# Mutating a minibinder against a Corynebacterium flavodoxin domain

The target is a flavodoxin domain from Corynebacterium.

Target sequence: MATVYIRYKSAYSSTRHYAERLAELLGTEAYDLSIPVPDDGEPVVVLSYVHGPKIPAATCVSELHARASAPRPLAAVAVGMTPIDVAEEKDQLLELVPAECARFYLSGDLIYSTMQAKHKAIMTSIVTALRFKPKRNQGEQNIVDSYNVDTRTMDFAQLAPIVEWATRR

Starting minibinder: MSKAEELREIVKNAARSLKKKMEEKGDSGYGLIDPDDPDAQKFIKAFQKIGNDEKLFKEFYELYKSDPELQELDINEVVKRLAGPPQ

Co-folded model of the target and the binder:
């Protein structure tokens, strides 16, 4: 049984589903970010959504790195709606985590039909303001084009590089 | 005063206040605007109304094009800091 700790922060189902599937593939369990990780040198994968410039997984990985008694494999996984090629080129996590930490990006779902009213208000305001922007990047245009449409871009095949990383000691 | 003109003033005041708050915080763990901030709520609600009514959107957009202060407030920077996609 592989010893890999999986932690996630999810207000929404995509990140949790990725974390649960990753745990299944690695023969372990995934827990919320609030559950402590033992300081035993074993690998840790932390998954969270992208929230503008804030990525909770990056904060968690940096804290784990800072307080670890010995070096340990750490990976931060960002889940979001930016197309994967754009997200990888931008590499938002690069400036947010220590250089030795692995960084991964996964595409998620954006499901307006079941979205909480509070979050839908935020998304509507984002989309509306972006419509005034004379030039939008691909991620911004995708958000505008998908407004009020259930968009399903989750693909568990994207977990394969993370499984390889977690099982490579 | 039309509904679009009222919303323009609401957006200007909220954006101005939020930008000032961001400048005052500087590097203090700064990265996002708290969406529960009262000025953030005013901003969110105003753009929600505008975005849900195409006639209102068109009227607001015409005001936006003719209002240099509204253009200079860089409302897209405020939006960028509110939140990313929820998933």
């Amino acid at each position: 049984m592989a010893t890999v700790y999986i932690r996630y922060k999810s207000a929404y189902s995509s990140t949790r589903h990725y974390a649960e599937r990753l745990a299944e593939l690695l023969g372990t369990e995934a827990y919320d970010l609030s559950i402590p990780v033992p300081d035993d040198g074993e690998p840790v994968v932390v998954l969270s959504y992208v929230h503008g410039p804030k990525i909770p997984a990056a904060t968690c990985v940096s804290e784990l790195h800072a307080r670890a008694s010995a070096p340990r494999p750490l990976a931060a996984v960002a889940v979001g709606m930016t197309p994967i090629d754009v997200a990888e080129e931008k590499d938002q996590l690069l400036e947010l985590v220590p250089a030795e930490c692995a960084r991964f990006y996964l595409s998620g779902d954006l499901i307006y039909s079941t979205m909480q009213a509070k979050h839908k208000a935020i998304m509507t305001s984002i989309v509306t303001a972006l419509r005034f922007k004379p030039k939008r990047n691909q991620g911004e245009q995708n958000i505008v084009d998908s407004y009020n449409v259930d968009t399903r871009t989750m693909d568990f095949a994207q977990l394969a590089p993370i499984v390889e990383w977690a099982t490579r000691r | 005063m039309s509904k679009a003109e009222e919303l323009r003033e609401i957006v200007k005041n909220a954006a101005r206040s939020l930008k000032k708050k961001m400048e005052e915080k500087g590097d203090s763990g700064y990265g996002l605007i708290d969406p529960d901030d009262p000025d953030a709520q005013k901003f969110i609600k105003a753009f929600q109304k505008i975005g849900n009514d195409e006639k209102l959107f068109k009227e607001f957009y015409e005001l936006y094009k003719s209002d240099p202060e509204l253009q200079e407030l860089d409302i897209n920077e405020v939006v960028k800091r509110l939140a990313g996609p929820p998933q």

All structures and binding outcomes here are computational estimates, and none has been measured.

## The binder's loops and the edge of helix 2

The first step, L32D, is expected to reduce affinity sharply. In the starting design, binder L32 sits in a loop and rests against the target's H51 and P53. With aspartate there, the model finds no convincing way to dock the binder. A charged group is probably a poor substitute for leucine against these rings, since it is costly to shield from water. The starting design remains the template, the best design so far and the basis for the next step.

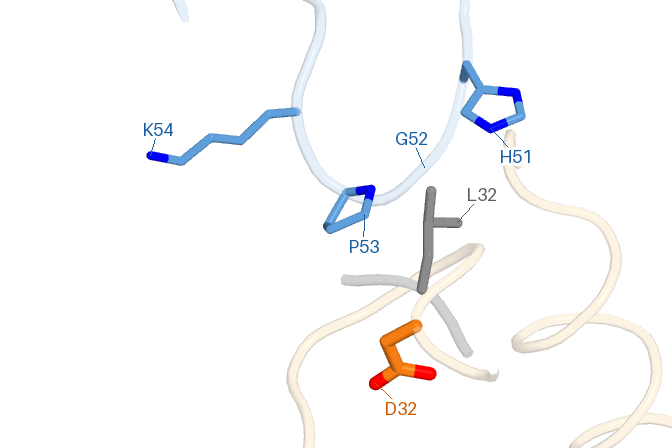
L32D, with the old side chain in gray, the new one in orange and target residues H51, G52, P53 and K54 in blue. Throughout, dashed lines are the polar contacts of just the one model drawn; the text goes by what most predictions agree on, which may be fewer bonds.

N52Q is predicted to be tolerated, with no real gain. Binder N52, in helix 2, only grazes the target's T124 and Y147, and the longer glutamine finds no lasting partner. Binder P86 also slips off target M123. The asparagine seems to contribute little, and the template is unchanged.

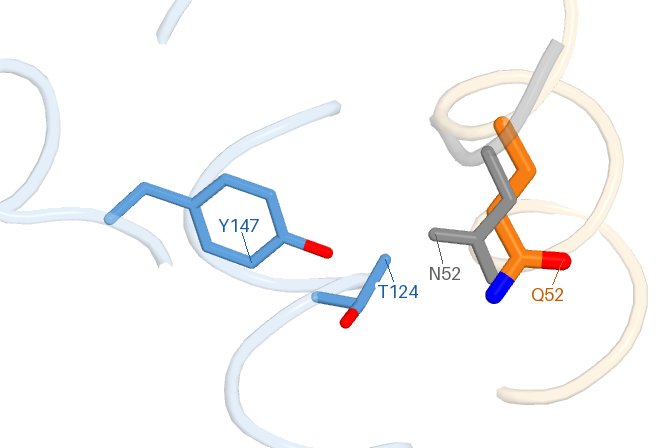
N52Q near target T124 and Y147.

With G84D, the design ranks about the same. Binder G84, in the C-terminal loop, brushes the target's V50, H51, G52 and M123, while aspartate brushes only H51. This lightly engaged spot apparently has room for a charge but no use for it, so glycine stays.

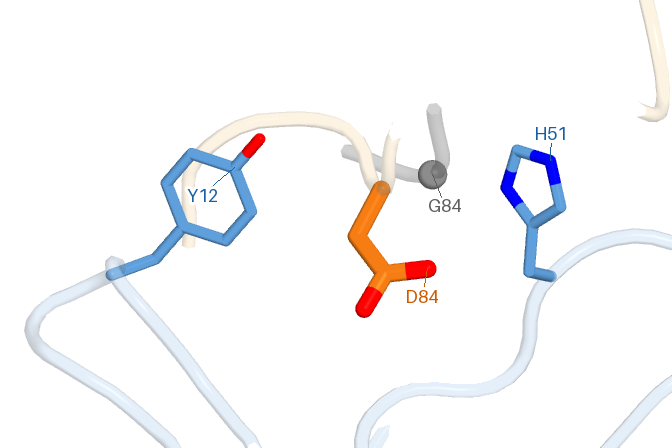
G84D beside target Y12 and H51, with the old binder overlaid on the new pose.

L82I leaves the modelled interaction essentially as it was. Binder L82, in the same loop, makes only glancing contact with target S125, and isoleucine makes none consistently. Further along, binder P86 trades target M123 for Y49. The swap preserves size and hydrophobicity, which may explain its small effect, and it is not kept.

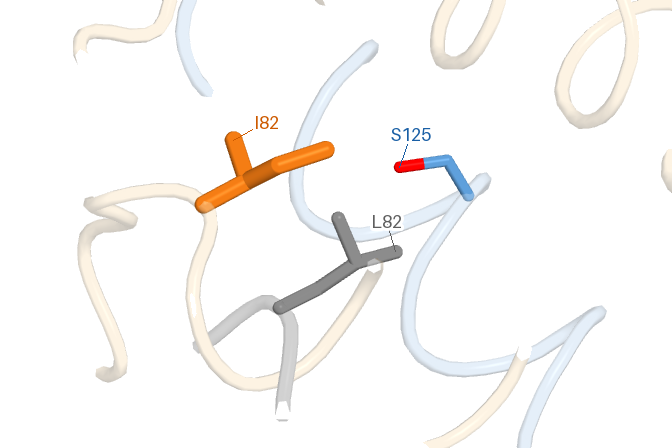
L82I near target S125.

## Helices 2, 3 and 5

The pair N52F/F57L makes the design far less likely to bind, by the model. Binder F57, in helix 3, normally lies against T128, R131 and F132 on a target helix, whereas binder N52 is peripheral. The double mutant has no reliable docked structure. Leucine may cover too little of the patch that F57 fills, or the new ring at 52 may crowd the edge, but this step cannot separate the two. Both are dropped.

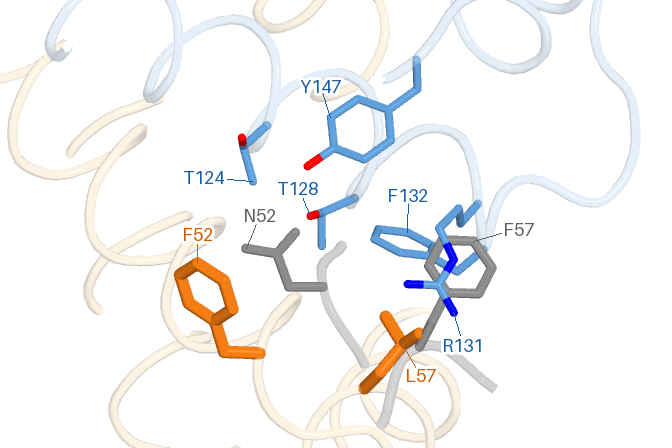
N52F/F57L with target T124, T128, R131, F132 and Y147.

N76Q/V79A is expected to enhance affinity. Both positions lie in binder helix 5. N76 touches only target K133, but glutamine also reaches A129 and L130 and hydrogen-bonds to the backbone of A129. Alanine at binder 79 keeps target I126 and gives up A129, perhaps making room for the longer amide.

Elsewhere, binder Y30, E77 and K80 pick up target T59, P53 and G52, respectively, while binder I44 loses target I122 and binder F47 loses a backbone hydrogen bond to target T128. Neither mutation is tested alone, so the credit is shared. The pair becomes the new template.

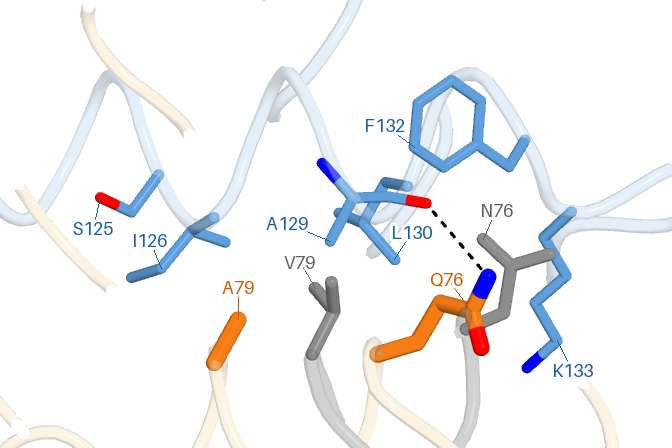
N76Q/V79A with target S125, I126, A129, L130, F132 and K133.

After G51K, the modelled interaction gets much weaker. Binder G51, in helix 2, just skims the target's T128 and R131, and the lysine variant cannot be placed with confidence. A glycine with little contact can still matter by letting two helices approach closely. Lysine probably obstructs that approach and may also be repelled by R131. Glycine stays.

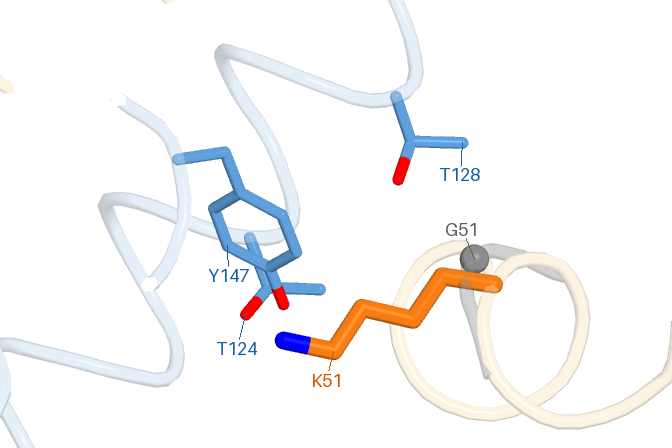
G51K near target T124, T128 and Y147, with the variant overlaid on the earlier design's pose.

Q48E makes no appreciable difference to predicted affinity. At this helix 2 position, glutamine and glutamate both lean on the target's A121 and T124. Their shapes are nearly identical, which suggests that the contact depends more on shape than on charge. The template keeps Q48.

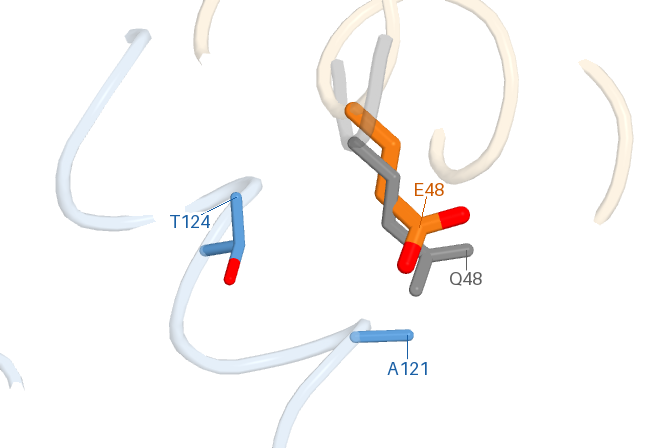
Q48E against target A121 and T124.

I44F/E54D is predicted to be highly damaging. Binder I44, in helix 2, contacts target A121 and makes a backbone hydrogen bond to S125. Phenylalanine keeps that bond but moves from A121 to I122. In helix 3, binder E54 loses its salt bridge to target R131, presumably because aspartate is too short. Binder E77 and K80 also let go of target P53 and G52. The added bulk, the lost bridge or both could be responsible, and the pair is discarded.

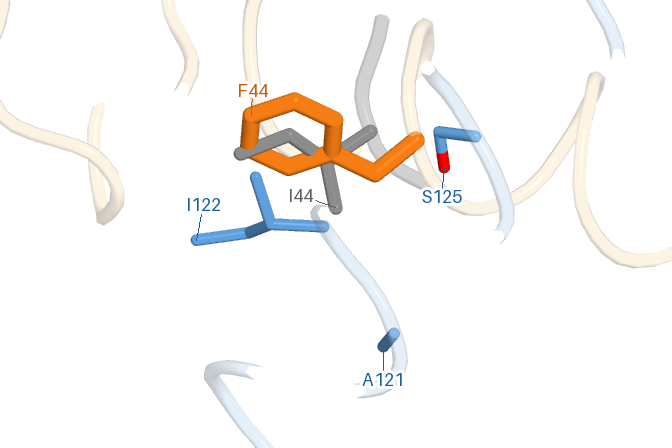
I44F with target A121, I122 and S125.

Y61H ranks level with the template. Histidine, like tyrosine, sets its ring against target F132 from binder helix 3, although the binder shifts as a whole. Binder D34 and D36 form salt bridges with target K54, and binder L32 meets target G52. Meanwhile, binder D36 leaves target K118, and binder Y30 leaves target P56 and T59. The gains and losses appear to cancel, and tyrosine stays.

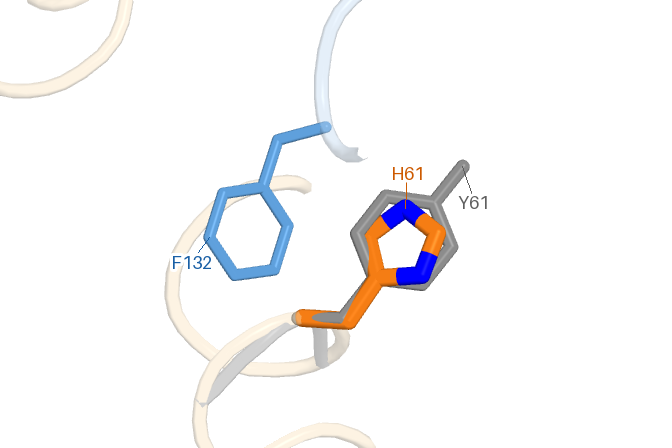
Y61H beside target F132, with the old binder overlaid on the new pose.

## The C-terminal loop and helix 2

A83V is expected to leave affinity about where it is. In the template, the loop residue A83 lies at the fringe of the target's H51 and I122, whereas valine settles on target A11. Binder I44 regains target I122 but loses its bond to S125, and binder Q87 picks up target S13. The extra bulk seems only to rearrange contacts, so it is not carried forward.

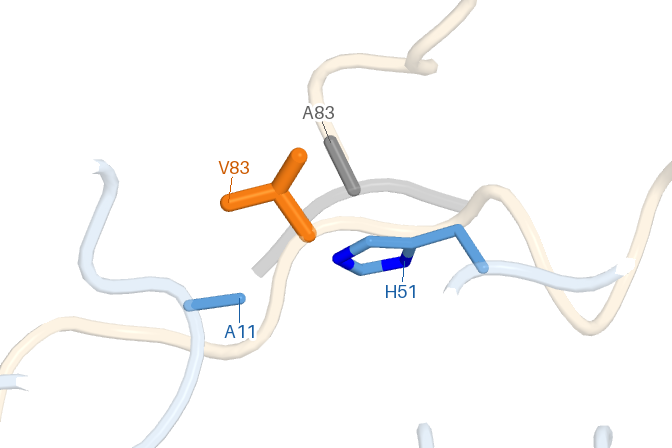
A83V near target A11 and H51.

I44Y makes the design less likely to bind, by the model. Tyrosine touches both A121 and I122 on the target but lacks isoleucine's backbone hydrogen bond to S125. The binder also moves, pulling its Y30 off target P56 and T59 and its E77 off target P53. A large ring may fit poorly between these helices, which would be consistent with the I44F/E54D result. Isoleucine stays.

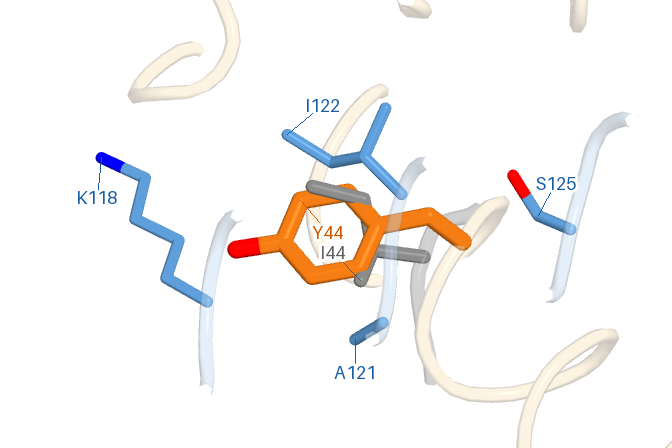
I44Y with target K118, A121, I122 and S125.

With A83G, the modelled interaction gets stronger. Glycine itself only grazes the target's I122 and I126, but the binder settles into a new pose. Binder L32 and D34 meet target P53, and D34 forms a salt bridge with target K54. Binder Y30 releases target P56 and T59, and binder D36 releases target K118.

Y61H produced a similar exchange without benefit, so these contacts do not fully explain the gain. Glycine may let the loop adopt a shape that is harder for alanine or valine to reach. A83G joins the template.

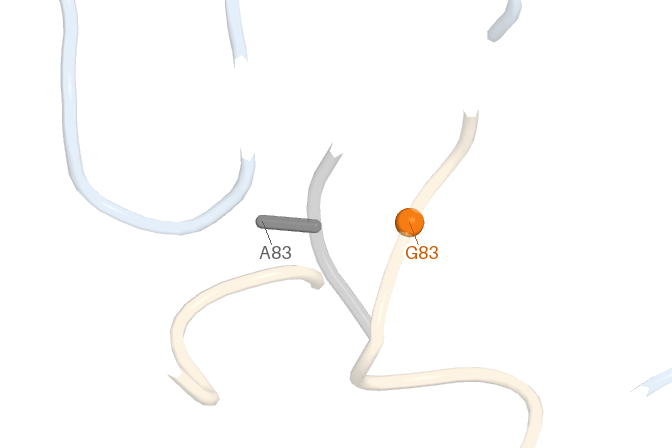
A83G, with the old binder overlaid on the new pose and no target residue close enough to draw.

F47H/P86I ranks worse. Binder F47, in helix 2, spans the target's S125, T128, A129 and F132, and the smaller, more polar histidine misses F132. Isoleucine at binder 86 keeps proline's partners, target A11, Y49, H51 and H119, but lacks the ring that stiffens the loop. Binder D34 and D36 lose their salt bridges to target K54, and new contacts from binder I44 and Q76 apparently do not compensate. Either mutation could be the cause, and neither is kept.

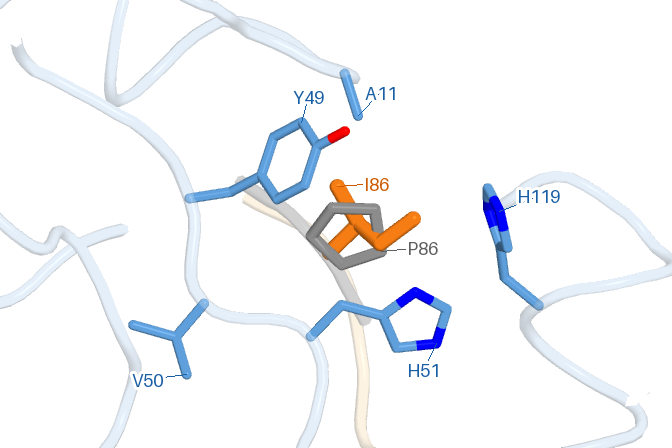
P86I among target A11, Y49, V50, H51 and H119.

F43W is predicted to be advantageous. Binder F43, in helix 2, has no stable contact with the target, but tryptophan reaches target S125 and A129. These small residues plausibly leave a hollow on the target helix that the larger indole ring can fill. The gain comes despite binder Q87 losing a hydrogen bond to target S14, and W43 enters the template.

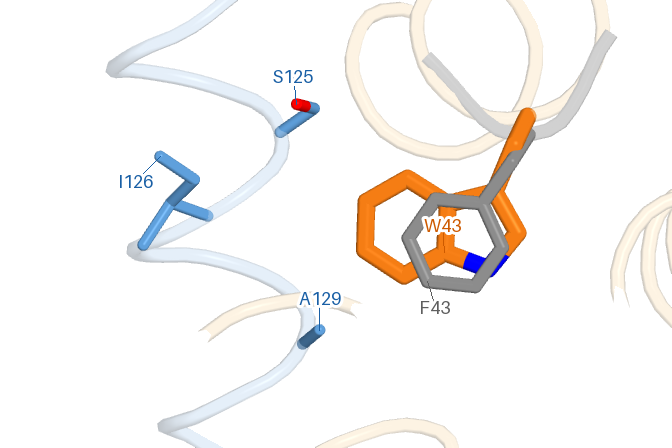
F43W with target S125, I126 and A129.

## Helix 1

K19R has no clear effect on predicted affinity. Neither lysine nor arginine at this binder position engages the target steadily, and the charge is preserved. Far from the mutation, binder P85 gains target M81, while binder Q87 loses M81 and a backbone hydrogen bond to target A11. Those changes have no obvious link to the swap, and lysine stays.

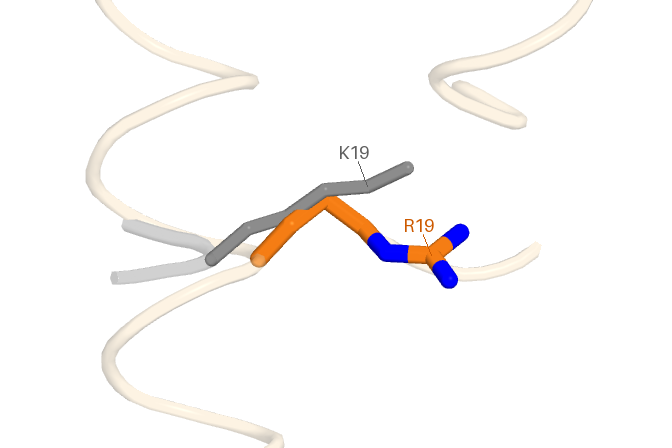
K19R, with no target residue close enough to draw.

## What this target wants

The best design carries F43W/N76Q/V79A/A83G and ranks far better than the start, with a confidently predicted interface.

Final sequence: MSKAEELREIVKNAARSLKKKMEEKGDSGYGLIDPDDPDAQKWIKAFQKIGNDEKLFKEFYELYKSDPELQELDIQEVAKRLGGPPQ

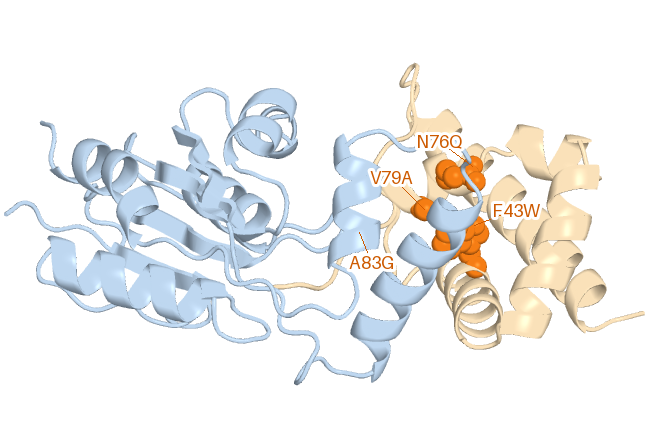
The final complex, with the target in pale blue, the binder in pale orange and side chains that differ from the start as orange spheres.

The predictions favor broad hydrophobic coverage of the target helix from A121 to F132. Binder W43 and F47 lay large rings over target S125 and A129, while I44 offers a more compact side chain to target A121, I122 and S125. Binder F47, F57, F60, Y61, Y64 and I75 surround target F132, with histidine tolerated at binder 61. Nearby, the model prefers the long amide of binder Q76, bonded to the backbone of target A129, together with a small alanine at binder 79.

The loops supply the rest. The target's G52 and P53 are met by the nonpolar binder L32, and target K54 by the acidic binder D34 and D36. Glycine is the favored residue at binder 83. Beyond it, binder P85 and P86 nestle around target H119, and binder Q87 hydrogen-bonds to target S10, A11, Y12 and D109.

The predictions argue against aspartate at binder 32, a long, positive side chain at 51 and a large ring such as tyrosine at 44. Shrinking binder F47, E54 or F57, adding bulk at 52 and replacing P86 also deserve caution, though each ranked worse only as part of a pair. Overall, the model favors size matched to position: large rings where the target leaves space, and small residues where the binder needs to approach closely or bend.